Minibinder mutations against a Kribbella DUF6318 domain

The binder covers a surface of a DUF6318 domain-containing protein from Kribbella that runs from a tyrosine-rich helical face, across neighbouring strands, to a loop bearing an aspartate and a lysine. All structures and effects described here come from computational prediction, and real binding may differ.

Target sequence: MPQRPKTAAGVSLSAAESFVRYYVSLLNYASTTGDVAPMMSASAASCNQCKLYADYVAKVNAANGGLTGDYFERVDDVPDLFRGDGGRVGGYAAVTIGAYTSKDSPSAKPVTSTVRKYKREFTLLDQQGSWVMAAMRLTAQ

Starting binder, 82 residues: MSEELKEDLREVVRELIQNGLEPDENFYRKIDEALEKHGVSEEVRKEILEKLKDLLGQGFGPPRLISAVVLDTAKDVIEKNQ

Modelled complex:
């Protein structure tokens, strides 16, 4: 299980980048194991996209045979961070997801996806002196 | 929602993802056709498609999540209108 690094402590912009890299590792951990508690603990209660990701990977993950191949979001760079209203930070991570296969249930036909680059877009919220994921989405390139 | 409808919707999504495509007008037409084949009323289909365009047009997660979004949205709107 990934642990929050010391470099993600506090609410600086450098802590925000460290937190984003950490959070992506929690998404990958959930996709591998089906254990969504770490990612949800690092998410604001208002993050609907976090909940939907967690709900899916709890049912469909590598440990239960639902994912195979190179399904990780691999962070290539975090090129853009900016402060917004209310102490929020927005930006994106440039990520690559490899070729992988998903199977929504034991009897479902498998679905294959090719290698593709995305932006993992996010908004971070300062919750009691620590960053949490408040919103996220994945867009092409 | 019937298992036959679920599988028809999964197949539309499966084709999209396997061909490396993003949701487009043709994708939404195929979703509409599957819903209509299974007796979903025009009003309910319009609501489903409207919500799907909103959710998927905003860049919603890895491709594998598209199927979950389609099935959950269709189920929720159909059940709400029964």
């Amino acid at each position: 299980m990934p642990q929050r690094p010391k470099t993600a402590a506090g609410v600086s912009l450098s802590a925000a980048e460290s937190f984003v890299r950490y959070y992506v590792s929690l998404l990958n951990y959930a996709s591998t194991t089906g254990d969504v508690a770490p990612m949800m603990s690092a998410s604001a209660a208002s993050c609907n996209q976090c909940k939907l990701y967690a709900d899916y990977v709890a049912k469909v993950n590598a440990a239960n045979g639902g994912l195979t191949g190179d399904y990780f979001e691999r962070v290539d760079d975090v090129p853009d961070l900016f402060r917004g209203d209310g102490g929020r930070v927005g930006g994106y991570a440039a990520v690559t997801i490899g070729a992988y296969t998903s199977k929504d249930s034991p009897s479902a036909k498998p679905v294959t996806s090719t290698v593709r680059k995305y932006k993992r877009e996010f908004t971070l919220l300062d919750q009691q002196g620590s960053w949490v994921m408040a919103a996220m989405r994945l867009t092409a390139q | 929602m019937s298992e036959e409808l679920k599988e028809d919707l999964r197949e539309v999504v499966r084709e999209l993802i396997q061909n490396g495509l993003e949701p487009d007008e043709n994708f939404y037409r195929k979703i509409d056709e599957a819903l209509e084949k299974h007796g979903v009323s025009e009003e309910v289909r319009k609501e489903i498609l409207e919500k799907l365009k909103d959710l998927l047009g905003q860049g919603f997660g890895p491709p594998r999540l598209i199927s979950a979004v389609v099935l959950d949205t269709a189920k929720d709107v159909i059940e709400k209108n029964q």

In the starting complex, the binder's Phe60, Pro62, Pro63, Leu65 and Ala68 lie against a nonpolar patch formed by the target's Leu52, Tyr53, Tyr56, Ile97, Tyr118 and Leu138. Binder Arg64 hydrogen-bonds to target Ser31, Tyr53 and Tyr100, while Arg14 and Ile17 in the binder's first helix rest on target Val111. Mutations are always in the binder. Each mutant is built on and compared with the reference, the best design up to that point.

1. Q18E, in the first helix, is predicted to bind more tightly than the starting design. Like the glutamine, Glu18 only grazes target Thr112, so its own contacts do not explain the gain. Elsewhere, binder Arg10 forms a salt bridge with target Asp104, binder Glu22 hydrogen-bonds to the backbone of target Ala140, and binder Leu55 meets target Leu52, although binder Pro62 and Arg64 give up some contacts. This mutant becomes the reference.

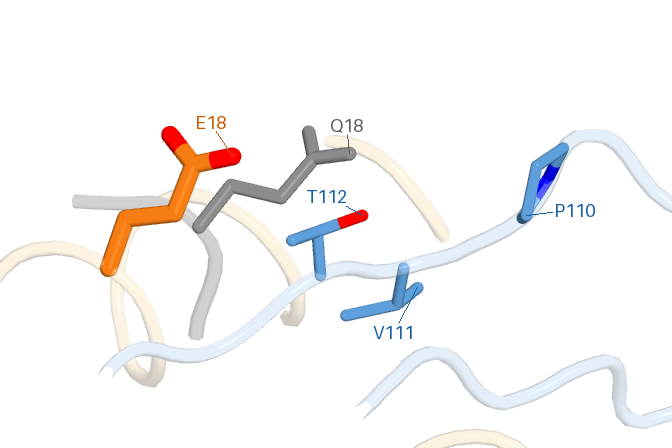
Q18E beside target Pro110, Val111 and Thr112, with the old side chain in gray, the new one in orange and target residues in blue. The close-ups each come from a single predicted structure, whose polar contacts are dashed; the description keeps to bonds found in a majority of the models.

2. R64Q with L71F, both in the fourth helix, scores far below the reference. Gln64 stays against target Leu67 and Tyr100 but exchanges the arginine's hydrogen bonds to target Ser31 and Tyr53 for one to the backbone of target Tyr71. Phe71 leans on target Asp104, which loses its packing with binder Ser67. Either mutation could be responsible.

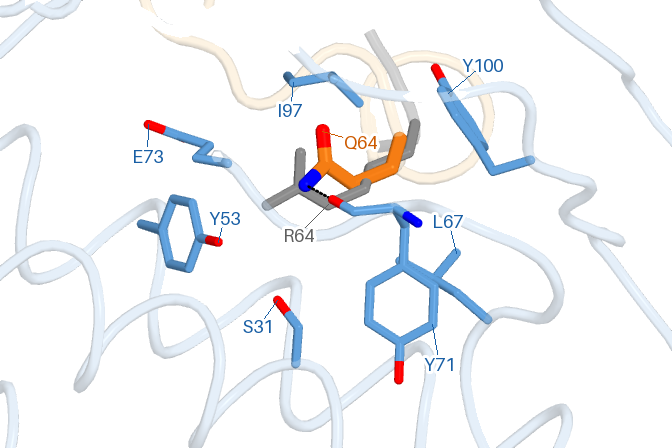
R64Q among target Ser31, Tyr53, Leu67, Tyr71 and Tyr100.

3. E18D is expected to reduce affinity. The shorter acid forms a salt bridge with target Arg116, but binder Arg10, Ile17 and Glu22 lose contacts with target Ala108, Val111 and Ala140, respectively. The new ion pair may come at the expense of how the first helix sits.

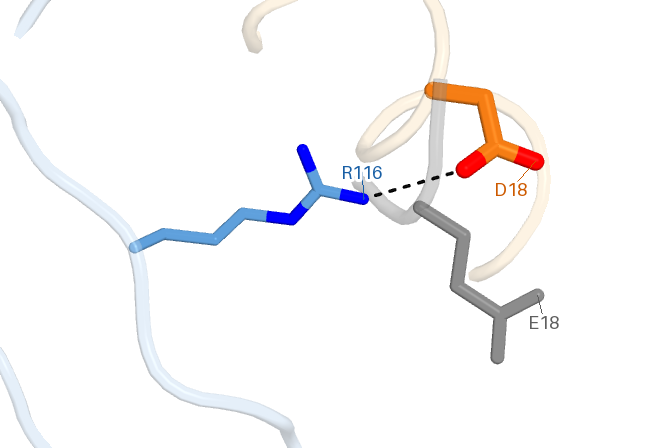
E18D and target Arg116, with the old binder laid onto the new pose.

4. Combining R14D and E22D gives a large predicted loss. Asp14 lacks the long aliphatic stem that arginine laid on target Val111, and loop residue Asp22 pairs with target Arg137 instead of holding Ala140. The binder settles in a different position, and its Gly59 loses the backbone hydrogen bond to target Leu138. Again, a new salt bridge accompanies the loss of existing contacts.

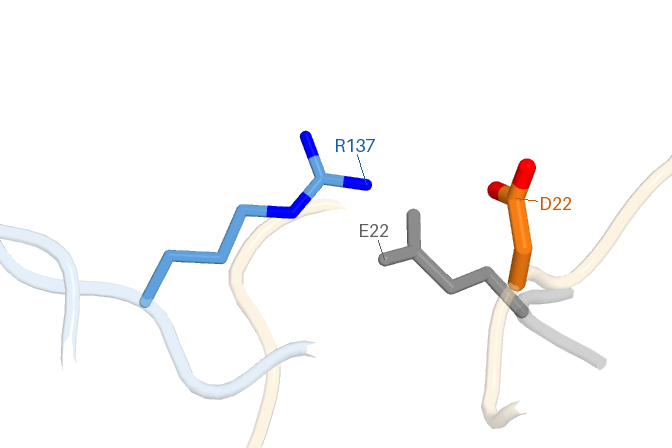
E22D and target Arg137, with the old binder laid onto the new pose.

5. With D72P, the binder is predicted to bind more weakly. Asp72 lay against target Tyr56 and formed a salt bridge with target Lys59; proline does neither. It also lacks the amide hydrogen that a helix relies on, so distortion of the fourth helix may explain why binder Arg64 loses hydrogen bonds to target Tyr53 and Tyr100.

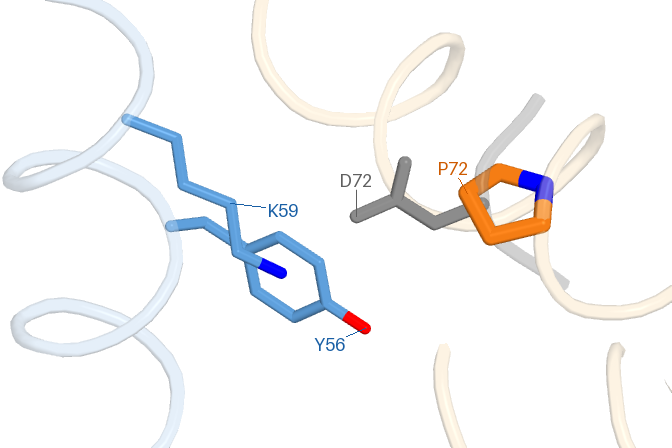
D72P beside target Tyr56 and Lys59.

6. R64D scores below the reference. Aspartate still touches target Leu67 and Tyr100, but the hydrogen bonds to target Ser31, Tyr53 and Tyr100 are gone. A short, charged side chain probably fills this partly aromatic site poorly and is costly to remove from water.

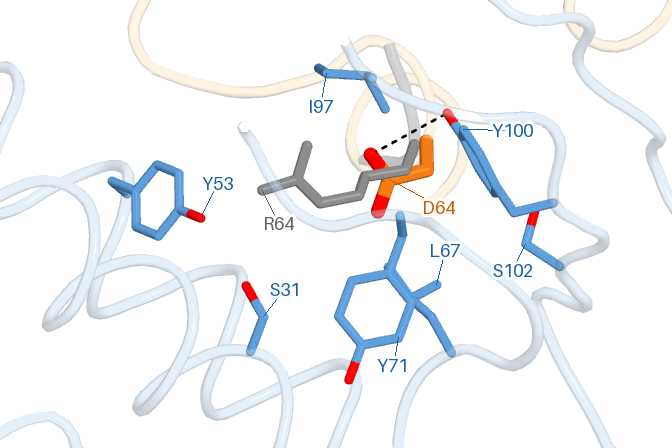
R64D among target Ser31, Tyr53, Leu67 and Tyr100.

7. Together, G59D and P63V are expected to reduce affinity sharply. Loop residue Gly59 made a backbone hydrogen bond with target Leu138, which Asp59 merely brushes. Val63, at the start of the fourth helix, leaves target Tyr118 for Tyr53, Tyr56 and Val57 as the binder moves. Glycine and proline both have unusual backbone preferences, so either replacement could reshape this turn.

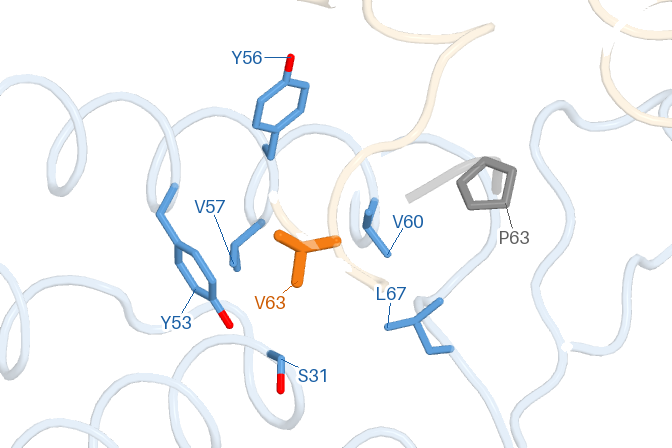
P63V near target Tyr53, Tyr56 and Val57, with the old binder laid onto the new pose.

8. The mutant carrying E22K and V69T scores far below the reference. In the reference, Glu22 holds target Ala140 and Val69 lies on target Tyr56. The mutations reverse the charge at the first site and put a hydroxyl into the second, but the mutant cannot be placed reliably, so its contacts are unknown.

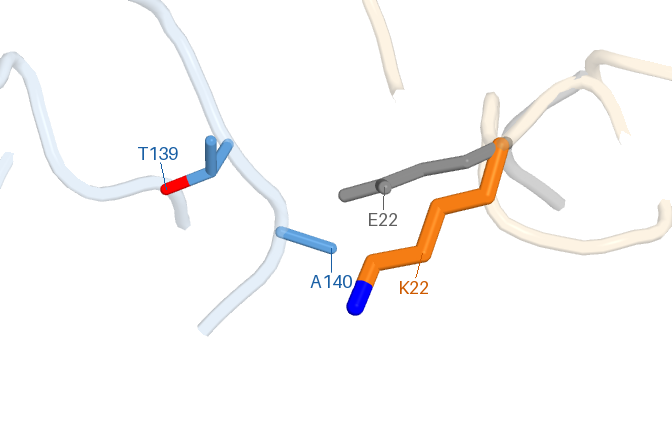
E22K near target Thr139 and Ala140, with the mutant laid onto the reference's pose.

9. For R14W, E22V and V69F, the result is a large predicted loss. Bulky rings replace the side chains that met target Val111 and Tyr56, and valine cannot make a side-chain hydrogen bond to target Ala140. No dependable binding geometry emerges, which leaves the cause open.

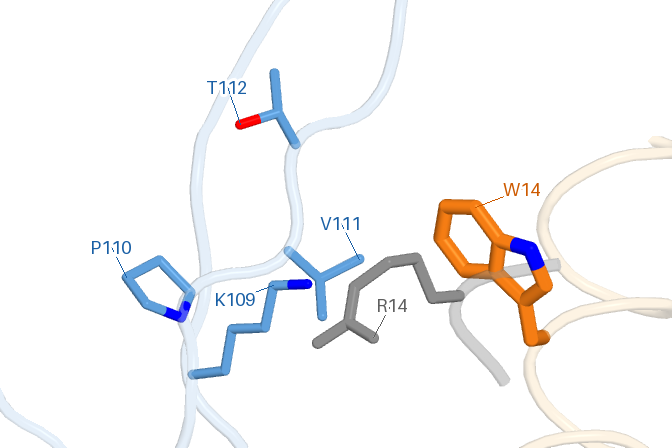
R14W near target Lys109, Pro110, Val111 and Thr112.

10. L71F alone is predicted to bind more weakly. Both leucine and phenylalanine make only glancing contact with target Asp104, yet that residue loses its salt bridge with binder Arg10 and its packing with binder Ser67. The ring may disturb this polar cluster indirectly. The loss is smaller than in mutant 2, suggesting that R64Q added to the cost there.

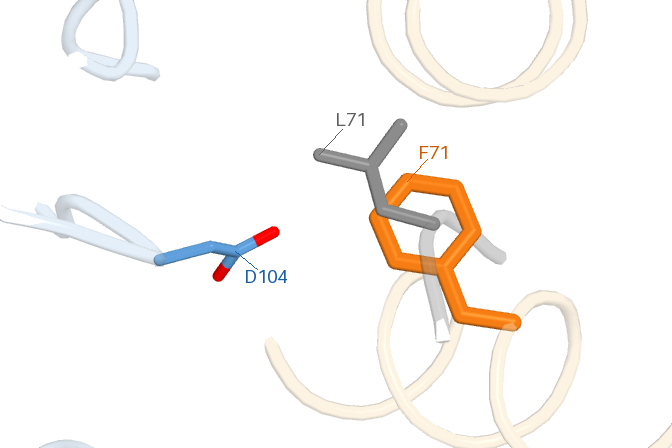
L71F beside target Asp104.

11. E18K, E22V and D72N together are expected to reduce affinity greatly. Three acidic side chains go at once, including those that bonded to target Ala140 and Lys59. The complex is too uncertain to show which removal matters most.

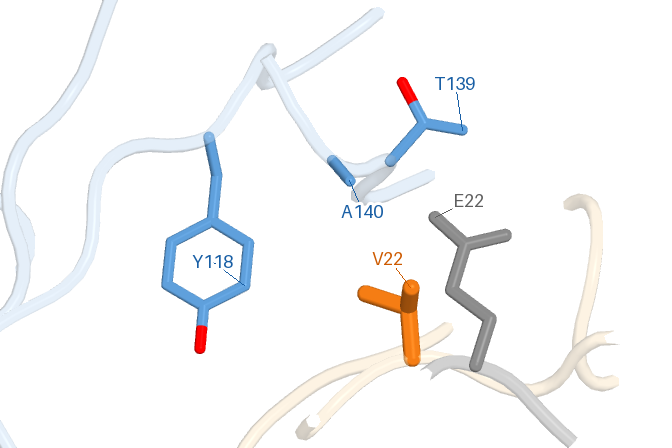
E22V near target Tyr118, Thr139 and Ala140.

12. L65A, A68L and T73Q, all in the fourth helix, score far below the reference. Leu65 covered target Tyr53, Tyr56, Val57 and Val60, while Ala68 touched Tyr56 and Thr73 scarcely reached it. Trimming the leucine plausibly leaves a nonpolar gap, but the mutant has no trustworthy placement in which to check this.

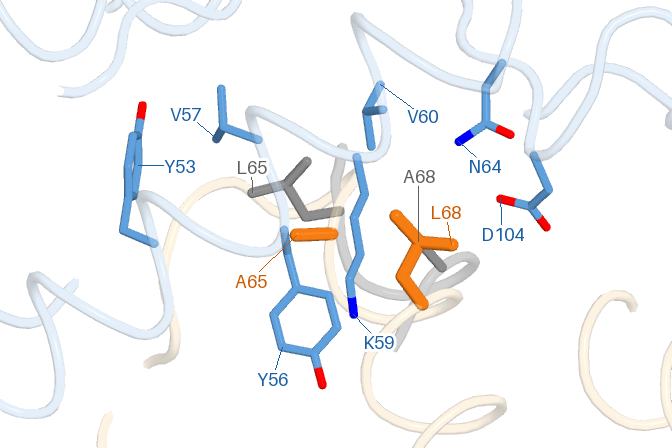
L65A and A68L near target Tyr53, Tyr56, Val57, Lys59 and Val60.

13. Pairing R14H with L55Y, in the third helix, brings a large predicted loss. His14 still meets target Val111 and Tyr55 still meets target Leu52, so the mutated sites offer little explanation. Elsewhere, binder Arg10 and Ile17 leave target Ala108 and Val111, and binder Arg64 loses its hydrogen bond to target Tyr53.

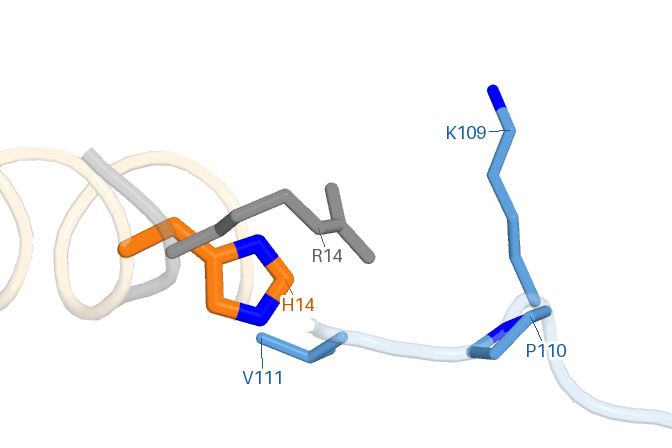
R14H beside target Lys109, Pro110 and Val111.

14. E18R scores below the reference. Arg18 makes no lasting contact, and binder Arg10, Leu55 and Arg64 lose contacts with target Ala108, Leu52 and Tyr53. Positive charge may be unwelcome near target Arg116, but since aspartate also trails glutamate here, charge alone cannot account for the preference.

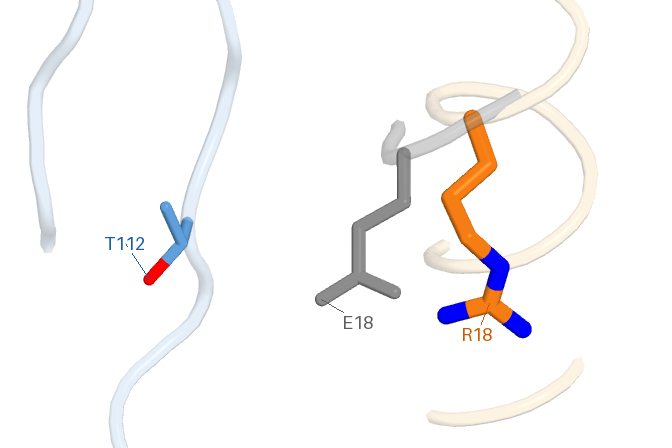
E18R near target Thr112.

15. With R10K and E18Y, both in the first helix, the binder is predicted to bind much more weakly. Lys10 keeps the positive charge but not the salt bridge to target Asp104 or the contact with target Ala108, perhaps because it lacks arginine's broad guanidinium group. Tyr18 finds no stable partner. The two effects cannot be separated.

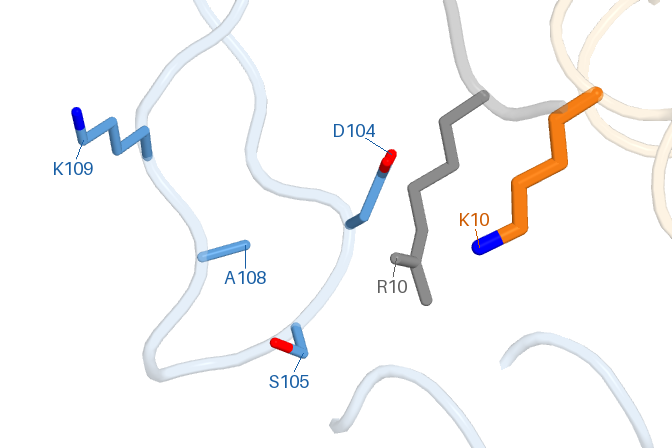
R10K near target Asp104, Ser105, Ala108 and Lys109.

16. The combination of R10W, G59D and A68K scores far below the reference. Trp10 lies on target Lys109 and Val111 instead of pairing with Asp104. Asp59 retains the backbone bond to target Leu138, and Lys68 touches target Tyr56 as alanine did. The binder also changes position, losing contacts with target Ala140 and Leu52, and no single mutation can be blamed.

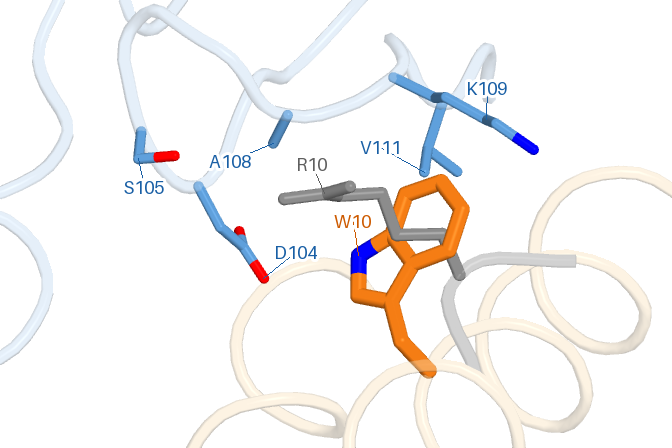
R10W near target Asp104, Ala108, Lys109 and Val111.

17. E7H, R14H and A68K together yield a predicted gain. In the first helix, His7 gives up a marginal contact with target Lys109, and His14 stays on target Val111. Lys68 extends beyond target Tyr56 to Lys59, Val60 and Asp104, a setting that could suit its nonpolar stem and charged tip. Binder Phe60 adds contacts with target Gln49 and Tyr53, while binder Arg64 loses bonds to Tyr53 and Tyr100. Lys68 is a plausible contributor but is not tested alone. R14H and A68K also appear in mutants 13 and 16, so their value cannot be read from those combinations. This mutant becomes the reference.

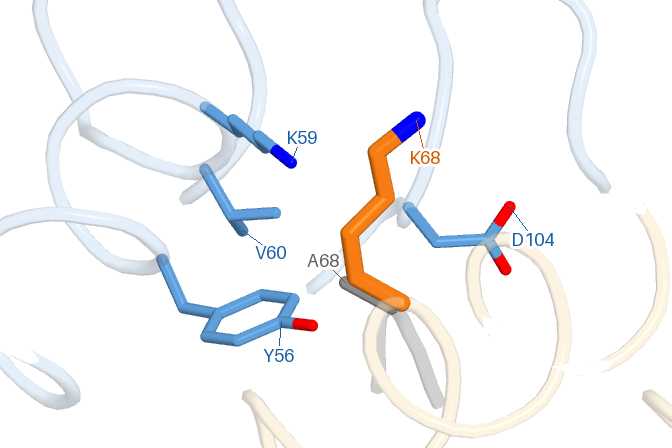
A68K among target Tyr56, Lys59, Val60 and Asp104.

18. H14R with R64Y is expected to enhance affinity greatly. The restored Arg14 rests on target Val111, despite bringing its charge close to target Lys109. Tyr64 keeps the contacts with target Leu67 and Tyr100 without the arginine's hydrogen bonds to target Ser31 and the Tyr71 backbone. A large, flat side chain may fill this site better than aspartate or glutamine, although the gain belongs to the pair. Both mutations are kept.

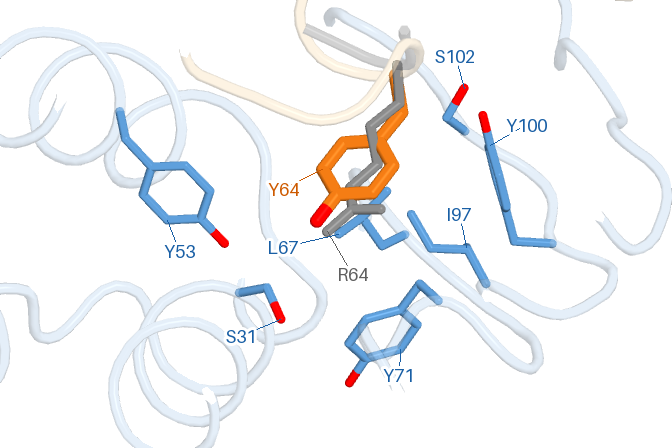
R64Y among target Ser31, Tyr53, Leu67, Tyr71 and Tyr100.

Mutant 18 is the best design overall. It carries E7H, Q18E, R64Y and A68K, with position 14 back at arginine, scores far above the starting design, and has a confidently predicted interface.

Final binder: MSEELKHDLREVVRELIENGLEPDENFYRKIDEALEKHGVSEEVRKEILEKLKDLLGQGFGPPYLISKVVLDTAKDVIEKNQ

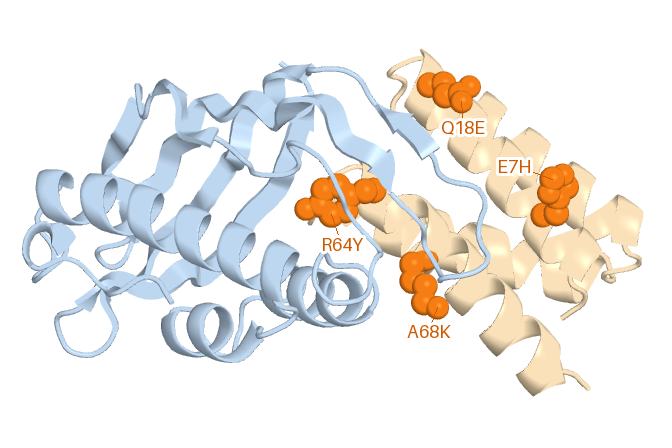
The final complex, with the target in pale blue, the binder in pale orange and side chains that differ from the start as orange spheres.

Against this target, the predictions favor a nonpolar centre built from the binder's loop and fourth helix. Binder Phe60, Pro62, Pro63, Leu65 and Val69 cover the patch around target Leu52, Tyr53, Tyr56, Tyr118 and Leu138, and binder Gly59 bonds to the Leu138 backbone. The best design has an aromatic ring at binder position 64, against target Leu67 and Tyr100, and a long basic side chain at 68, reaching from target Tyr56 to Asp104. Both arrive alongside other mutations.

Around that centre, the predictions favor keeping binder Arg10 and Ser67 on target Asp104, binder Asp72 on target Lys59, binder Arg14 and Ile17 on target Val111, and binder Glu22 by target Ala140. Glutamate is preferred at binder position 18, though it makes little direct contact.

The single mutations to avoid, each a predicted loss, are aspartate or arginine at 18, aspartate at 64, phenylalanine at 71 and proline at 72. Replacing binder Arg10, Glu22, Gly59, Pro63, Leu65 or Val69 accompanies large predicted losses, but only in combinations, so that evidence is less specific. A new salt bridge does not appear to be worth displacing the contacts that already seat the binder.